# Nanobody variants against a Geodermatophilaceae HNH protein

The target is an HNH endonuclease signature motif containing protein from Geodermatophilaceae.

Target sequence, possibly a single domain: MEVGHRQPTAKVRDAVLNRDGRCRYPDCERVASLDLDHIRPWRDDRPAAGQSAAENLQSLCREHHRAKHQLRWEVRMQPDGSIVWRNNLLDITATTRPGG

Starting nanobody, numbered sequentially along the chain: QVQLVESGGGSVQAGGSLRLSCAASGKGYEILQVGWFRQAPGKEREGVAALIYVDSKGYYADSVKGRFTVSLDNAKNTVYLQMNSLKPEDTALYYCAAIGISSYSKSDYDNDTYWGQGTQVTVSA

Predicted starting complex, target first:
Amino acid sequence: MEVGHRQPTAKVRDAVLNRDGRCRYPDCERVASLDLDHIRPWRDDRPAAGQSAAENLQSLCREHHRAKHQLRWEVRMQPDGSIVWRNNLLDITATTRPGG
Amino acid sequence: QVQLVESGGGSVQAGGSLRLSCAASGKGYEILQVGWFRQAPGKEREGVAALIYVDSKGYYADSVKGRFTVSLDNAKNTVYLQMNSLKPEDTALYYCAAIGISSYSKSDYDNDTYWGQGTQVTVSA
Repeated sequence: MEVGHRQPTAKVRDAVLNRDGRCRYPDCERVASLDLDHIRPWRDDRPAAGQSAAENLQSLCREHHRAKHQLRWEVRMQPDGSIVWRNNLLDITATTRPGG
Repeated sequence: QVQLVESGGGSVQAGGSLRLSCAASGKGYEILQVGWFRQAPGKEREGVAALIYVDSKGYYADSVKGRFTVSLDNAKNTVYLQMNSLKPEDTALYYCAAIGISSYSKSDYDNDTYWGQGTQVTVSA
């Protein structure tokens, strides 16, 4: 039995989309048809509170949302709102800033 | 299953150029990423460069930025590492690795990593 909801509220969704402005994958400029991605993956064995809050969500186009999973990118939001992407195979990082 | 074959290594003098090739083969698989790595004697393996197919963009370690370029030839299913302005510090065994997924896979998480055997690059002063 699920404890709480995985889906963000409409208010949280709108806040994340407006904050990001575009897909947050490094150097991507797509602005439409964006998914909401859990930066720290959703965990059924943890309380739902906070897991779908804006600071754990980012906007990704479908193609890059799939690529995050397929390539197992490590992703972390920094306190200043920037998002760091690390490619585990190559130990290479890239950073995106919130769109405006 | 994917098999990777590197070629193009050799000996050059400092300032010279070499182009390495990583040819991928294997029916029923899609390559998602190819990375180049190197290991010099007595040192840990380090990532050098990568091509991520979905964005067609090369990524580079700071030590090689501006000197090395990755590119893809789709027709030959081959990724190249163009190495210019070579330095003695670039001397190492270079090898490629690929992340691939079966064309019949139903899951984005059903990927594997494949490694080549390596090709030696030696840069003399």

All structures and binding changes described here are computational predictions, and none has been checked by experiment.

## Y104S

The nanobody's Tyr104, in CDR3, has no lasting contact with the target. Swapping it for serine is predicted to be neutral. Ser104 makes no lasting contact either, which probably explains the tolerance, although nanobody Thr113 now packs against target Leu89. The starting design remains the parent sequence, the best so far and the basis for the next variant.

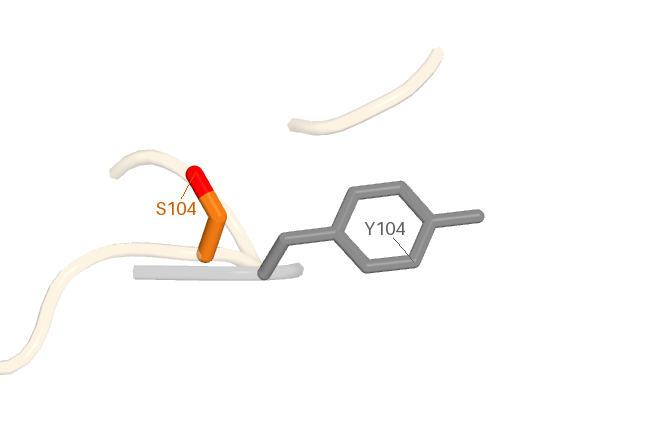
Y104S, with no target residue near enough to draw; close-ups show old side chains gray, new ones orange and target residues blue. Dashes in these pictures mark polar contacts in a single prediction; only those that persist from model to model count as bonds in the text.

## I99V

Ile99 in CDR3 rests against target Leu71 and Leu89. The shorter valine is predicted to be neutral and is not kept. It loses Leu89 but still reaches Leu71, apparently enough hydrophobic contact here.

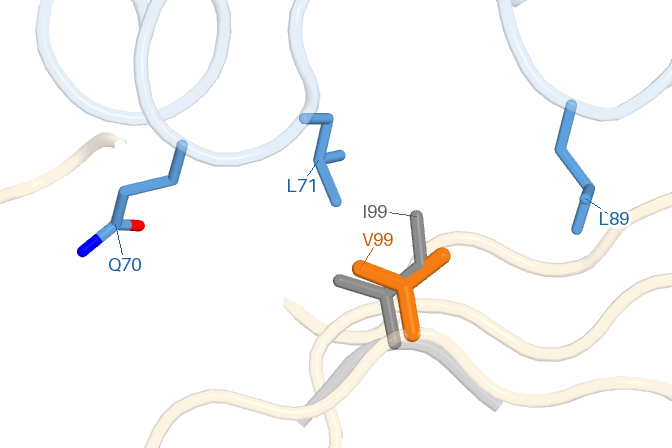
I99V beside target Gln70, Leu71 and Leu89.

## Y59R

Tyr59 in CDR2 lies against target Ile92. The swap is predicted to be neutral, so tyrosine stays. Arg59 trades that packing for a salt bridge to target Asp27 and a hydrogen bond to the target's Pro26 backbone, and gain and loss may cancel.

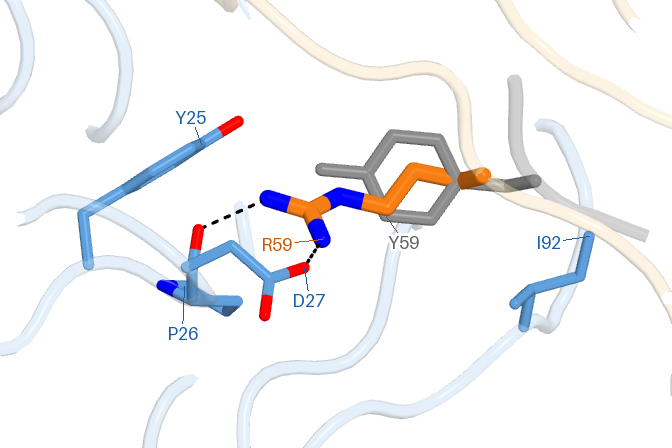
Y59R with target Tyr25, Pro26, Asp27 and Ile92.

## L32V, D55M, Y109K and N111E

Leu32 in CDR1 contacts target Gln70 and Leu71, and Asp55 in CDR2 hydrogen-bonds to target Tyr25. In CDR3, Tyr109 engages target His69 and Arg72, while Asn111 bonds to the target's Gln70 backbone. The combination is predicted to be deleterious and is dropped. No reliable pose emerges, so contacts cannot show which swap is responsible.

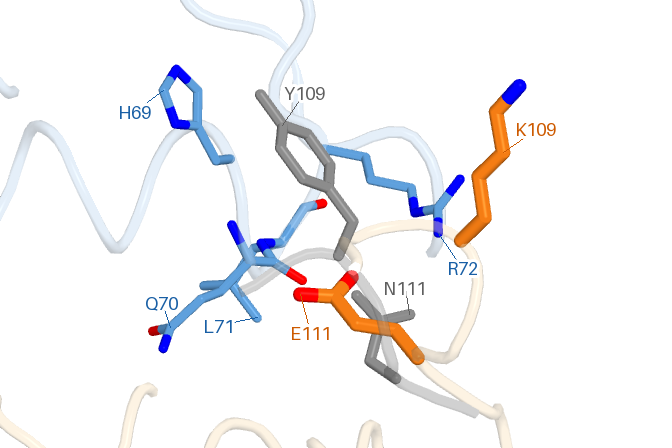
N111E and Y109K, overlaid on the parent pose, near target His69, Gln70, Leu71 and Arg72.

## Q33L

Gln33 in CDR1 touches target Leu71 and hydrogen-bonds to target Asn87. Leucine is predicted to be beneficial, and this variant becomes the parent sequence. Leu33 gives up the hydrogen bond but packs against both Leu71 and target Leu90, and added nonpolar burial plausibly explains the gain. Nanobody Ile52 also reaches Leu90, while Thr113 gains a hydrogen bond to target Arg72 and Tyr109 loses one.

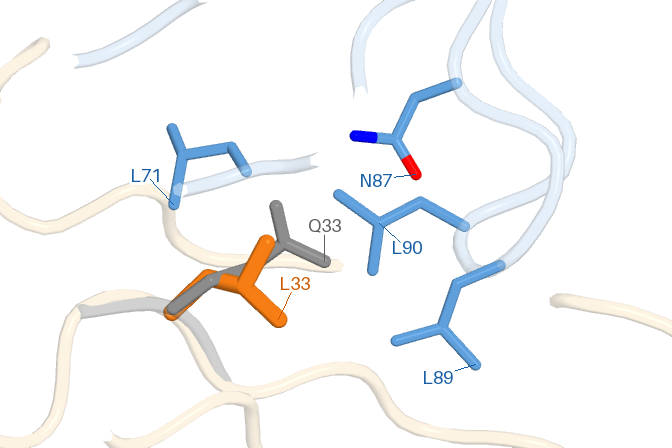
Q33L among target Leu71, Asn87, Leu89 and Leu90.

## G35F and I52V

Gly35 in CDR1 just grazes target Leu90, and Ile52 in CDR2 contacts target Trp73 and Leu90. This pair is predicted to be strongly deleterious and is discarded. The binding mode is unresolved. A phenyl ring may not fit where glycine sat, but the shorter Val52 could also contribute.

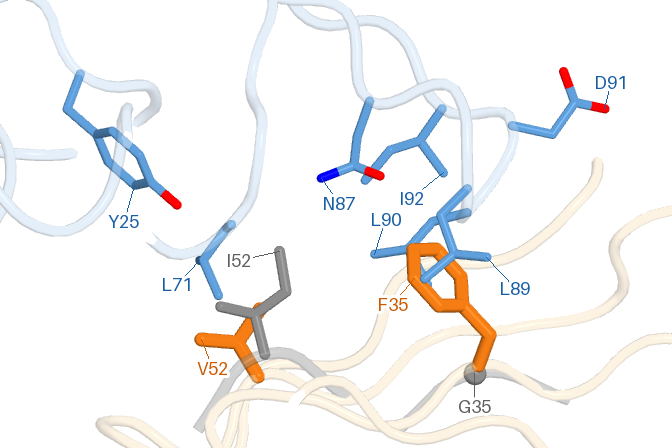
I52V and G35F, overlaid on the parent pose, near target Leu71, Leu89, Leu90 and Ile92.

## K57S, D108E and Y109G

Lys57 in CDR2 forms a salt bridge with target Asp27. Asp108 in CDR3 forms one with target Arg66 and hydrogen-bonds to target Gln70, while Tyr109 packs against and bonds to target His69. Changing all three is predicted to be highly deleterious, and the parent sequence stands. There is no dependable pose, though removing both a charge pair and an aromatic ring is a plausible cause.

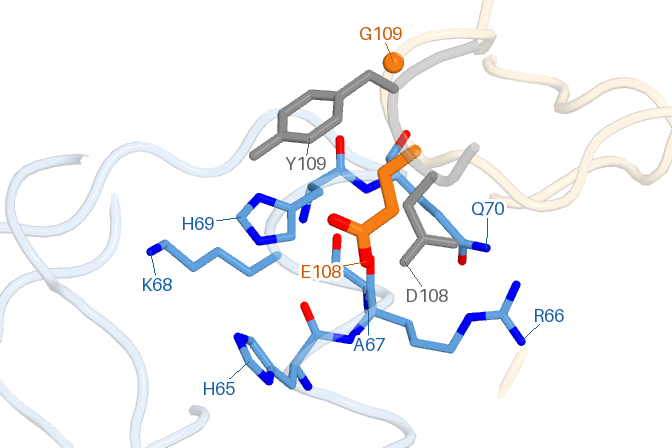
D108E and Y109G, overlaid on the parent pose, near target Arg66, His69 and Gln70.

## L33Y, I52P, I99K and T113P

Leu33, Ile52 and Ile99 together cover target Leu71, Trp73, Leu89 and Leu90. Thr113 in CDR3 touches Leu89 and bonds to target Arg72. The variant is predicted to be strongly deleterious and is set aside. Its placement is uncertain, but a charge among leucines and prolines that restrict the backbone could each be costly.

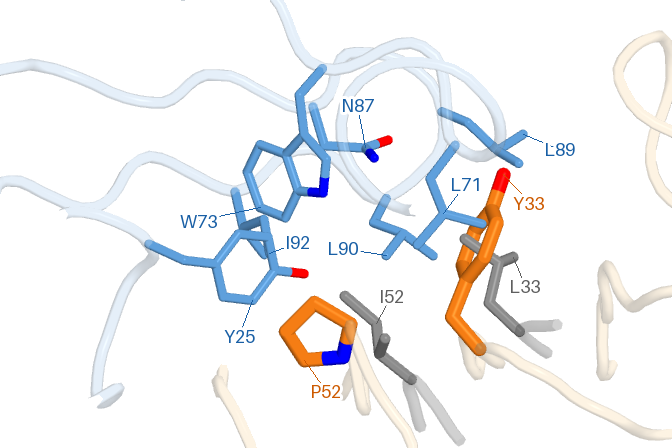
I52P and L33Y near target Leu71, Trp73, Leu89 and Leu90.

## D55N and Y109A

Asp55 and Tyr109 each pack against and hydrogen-bond to a target ring, Tyr25 and His69 respectively. Together the swaps are predicted to be severely deleterious, and neither is kept. No convincing pose is found. Losing the aromatic side chain is the larger chemical change, but its effect is not isolated.

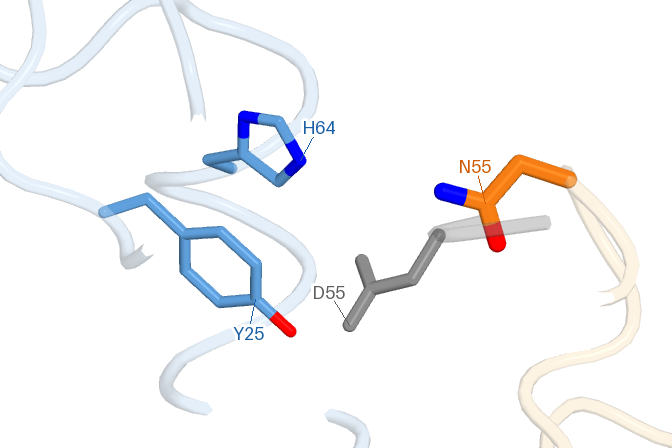
D55N, overlaid on the parent pose, beside target Tyr25 and His64.

## L33I, Y59M, I99Q and N111W

Leu33 and Ile99 contact the target's cluster of Leu71, Leu89 and Leu90. Tyr59 touches target Ile92, and Asn111 bonds to target Gln70 and Arg72. This set is predicted to be strongly deleterious and goes no further. Without a trustworthy pose, polar Gln99 and bulky Trp111 are only suspects.

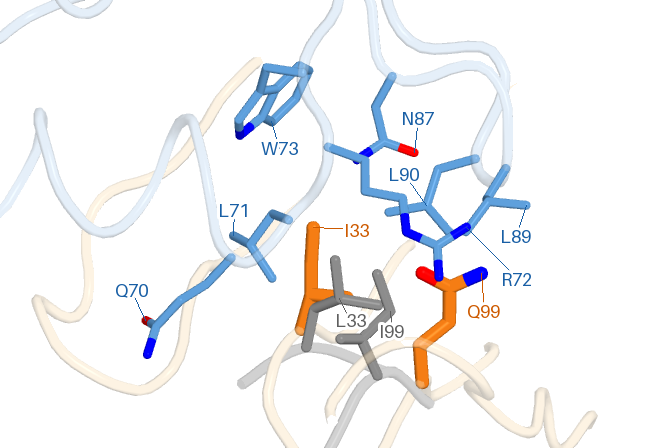
L33I and I99Q near target Leu71, Asn87, Leu89 and Leu90.

## Y109F and T113V

Both swaps remove a hydroxyl: Tyr109 hydrogen-bonds to target His69, and Thr113 bonds to target Arg72 while touching target Leu89. The pair is predicted to be beneficial and enters the parent sequence. Those bonds disappear, but Phe109 still packs against His69 and Val113 against Leu89. Nanobody Asn111 adds contacts with Arg72 and the His69 backbone. Valine may suit a leucine neighbor better than threonine does, though neither swap is tested alone.

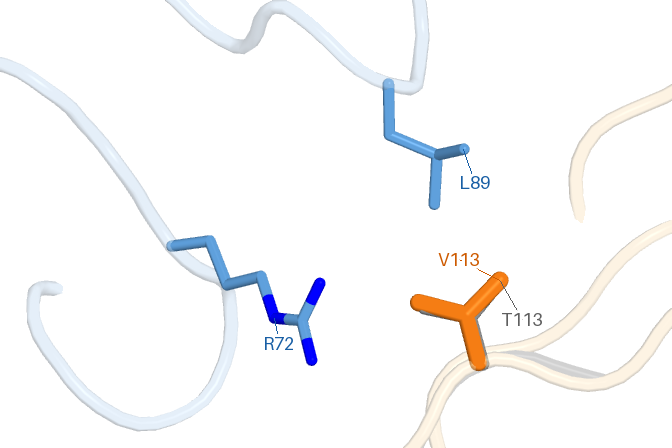
T113V beside target Arg72 and Leu89.

## L33Q, Y59L and N111T

Leu33 contacts target Leu71 and Leu90, Tyr59 contacts target Ile92, and Asn111 bonds to target His69, Gln70 and Arg72. The variant is predicted to be beneficial, and all three swaps are carried forward.

The restored Gln33 bonds to target Asn87 again, Thr111 settles against Gln70 and bonds to its backbone, and Leu59 spans target Trp73, Asn87 and Ile92. Elsewhere on the nanobody, Ala61 gains Ile92, Ile52 shifts from Trp73 and Leu90 to Leu71, and Leu32 loses Leu71. Broader packing at position 59 may explain the gain, which comes despite reversing a swap that was favorable alone.

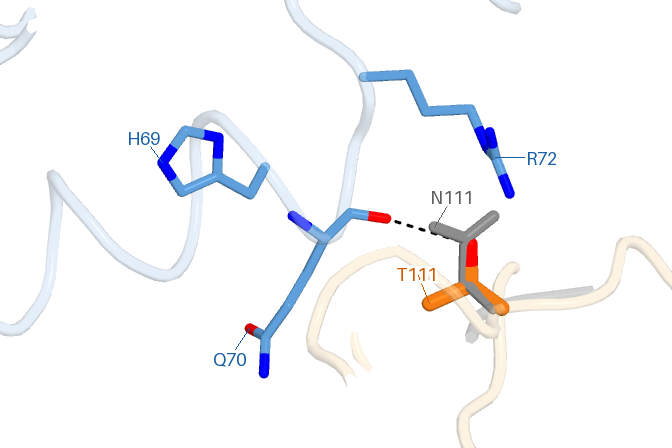
N111T with target His69, Gln70 and Arg72.

## G35P, D55L and F109Y

Gly35 skims target Leu90, Asp55 now bonds to target His64, and Phe109 contacts target His69 and Arg72. These swaps are predicted to be strongly deleterious and are not adopted. The pose is unresolved. Since earlier parent sequences carry Tyr109, a proline-distorted strand or the loss of polar Asp55 seems a likelier cause.

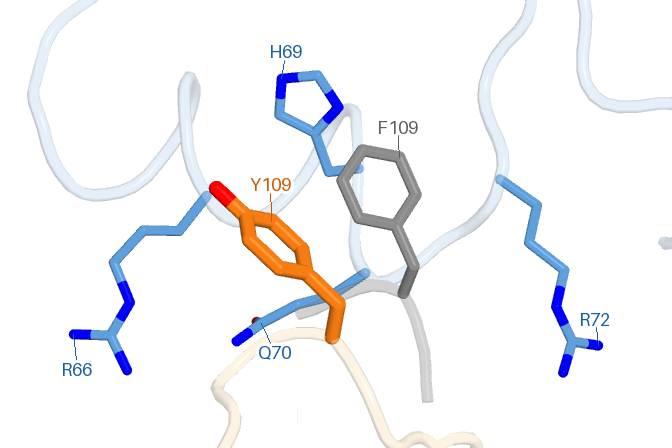
F109Y near target Arg66, His69, Gln70 and Arg72.

## D108P

Asp108 packs against target Arg66 and Gln70, with a salt bridge to the former and a hydrogen bond to the latter. Proline is predicted to be deleterious, so aspartate stays. Only a backbone hydrogen bond to Gln70 remains, suggesting that the acidic side chain helps anchor CDR3.

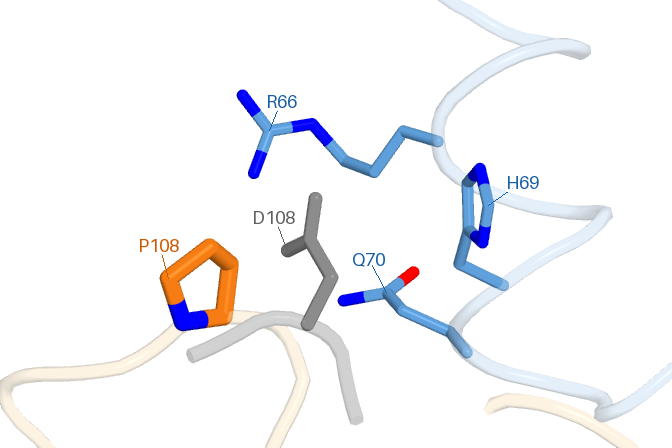
D108P beside target Arg66, His69 and Gln70.

## L59Q, A97L, D108V and V113A

Leu59 covers target Trp73, Asn87 and Ile92, and Asp108 pairs with target Arg66. In CDR3, Val113 packs against target Leu89, which Ala97 only brushes. The combination is predicted to be deleterious, leaving the parent sequence unchanged.

The pose shifts: Gln59 bonds to target Asp27 instead, and Val108 keeps only a backbone bond to target Gln70. Leu97 reaches Leu89, but Ala113 and framework Phe37 largely lose it. The new contacts probably fail to repay the lost packing and salt bridge.

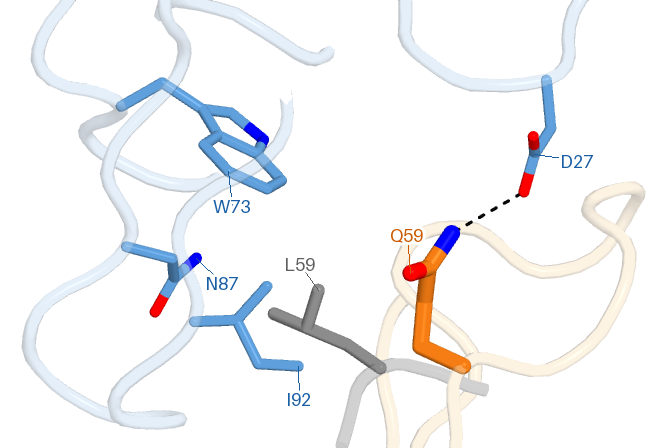
L59Q with target Asp27, Trp73, Asn87 and Ile92.

## I52F, Y53F, S102P and F109Y

Ile52 touches target Leu71, and Phe109 contacts target His69 and Arg72. Tyr53 in CDR2 and Ser102 in CDR3 have no persistent target contact. This variant is predicted to be beneficial and becomes the parent sequence.

Phe52 reaches both Leu71 and target Trp73, Tyr109 recovers its hydrogen bond to His69, and nanobody Leu32 regains Leu71. Phe53 and Pro102 still make no steady contact. The larger ring at position 52 and the restored bond are plausible contributors, but their effects cannot be separated.

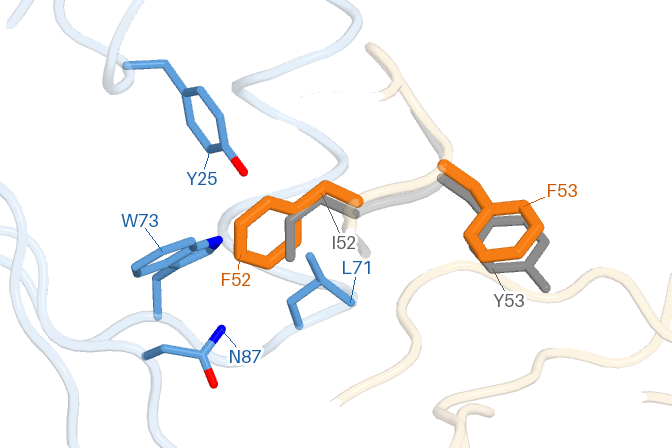
I52F and Y53F near target Tyr25, Leu71, Trp73 and Asn87.

## F52V, L59Q and T111S

Phe52 and Leu59 both contact target Trp73, while Thr111 packs against target Gln70 and bonds to its backbone. The swaps are predicted to be strongly deleterious and are rejected. Val52 touches only target Leu71, Gln59 hardly reaches Trp73 or target Ile92, and nanobody Ala61 loses Ile92. Ser111 adds hydrogen bonds to target Arg72, but these apparently cannot replace the hydrophobic packing.

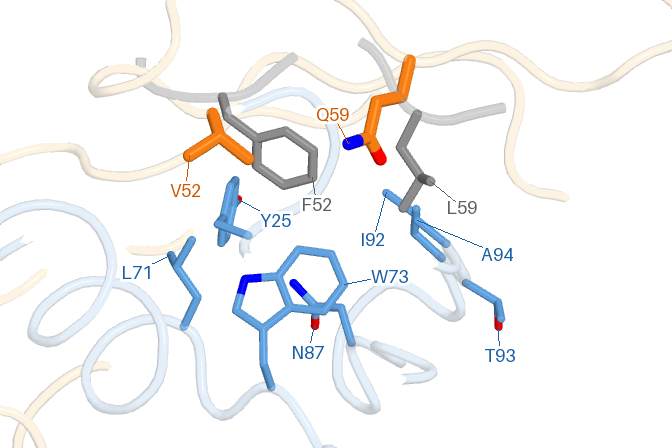
L59Q and F52V near target Leu71, Trp73, Asn87 and Ile92.

## F52H and T111D

Phe52 lies against target Leu71 and Trp73, and Thr111 against target Gln70. This pair is predicted to be highly deleterious and is not retained. No credible pose results, although a polar ring on a hydrophobic patch and a charge near the Gln70 backbone could both be unfavorable.

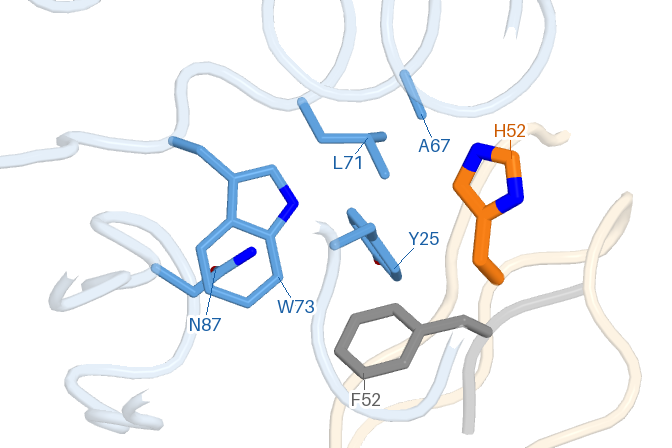
F52H near target Tyr25, Leu71, Trp73 and Asn87.

## The final design and what the target favors

The best design overall is the I52F, Y53F, S102P and F109Y variant: QVQLVESGGGSVQAGGSLRLSCAASGKGYEILQVGWFRQAPGKEREGVAALFFVDSKGLYADSVKGRFTVSLDNAKNTVYLQMNSLKPEDTALYYCAAIGIPSYSKSDYDTDVYWGQGTQVTVSA

It differs from the start by I52F, Y53F, Y59L, S102P, N111T and T113V. It is predicted to bind far better, with a confidently modelled interface.

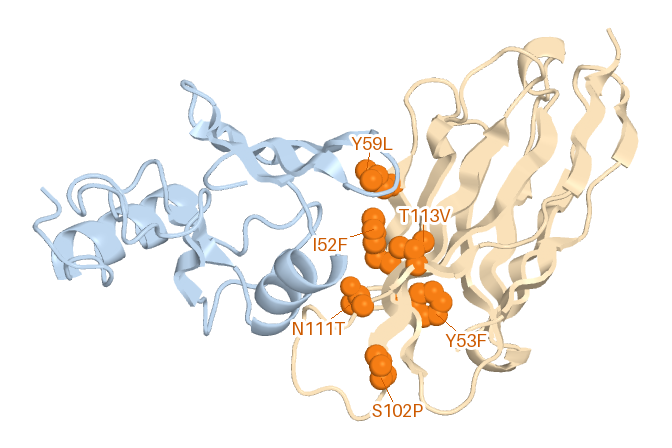
The final complex, with the target pale blue, the nanobody pale orange and side chains that differ from the start as orange spheres.

The predictions favor nonpolar coverage of target Leu71, Trp73, Leu89, Leu90 and Ile92. On the nanobody, that means phenylalanine at 52, leucine at 59, isoleucine or valine at 99 and valine at 113, supported by Leu32, Phe37, Ala50 and Ala61. Position 33 accepts leucine for packing or glutamine for bonding to target Asn87.

Along the target's helix, they favor nanobody Asp108 against Arg66 and Gln70, tyrosine or phenylalanine at 109 against His69, and threonine at 111 against Gln70. Nanobody Asp55 and Lys57 contact target His64 and Asp27, respectively.

The predictions argue against giving up the Asp108 salt bridge, the only loss traced to a single swap. More tentatively, because the evidence comes from combined swaps, they disfavor replacing Gly35 or Asp55, removing the ring at 109, and placing polar or charged side chains at 52 or 99.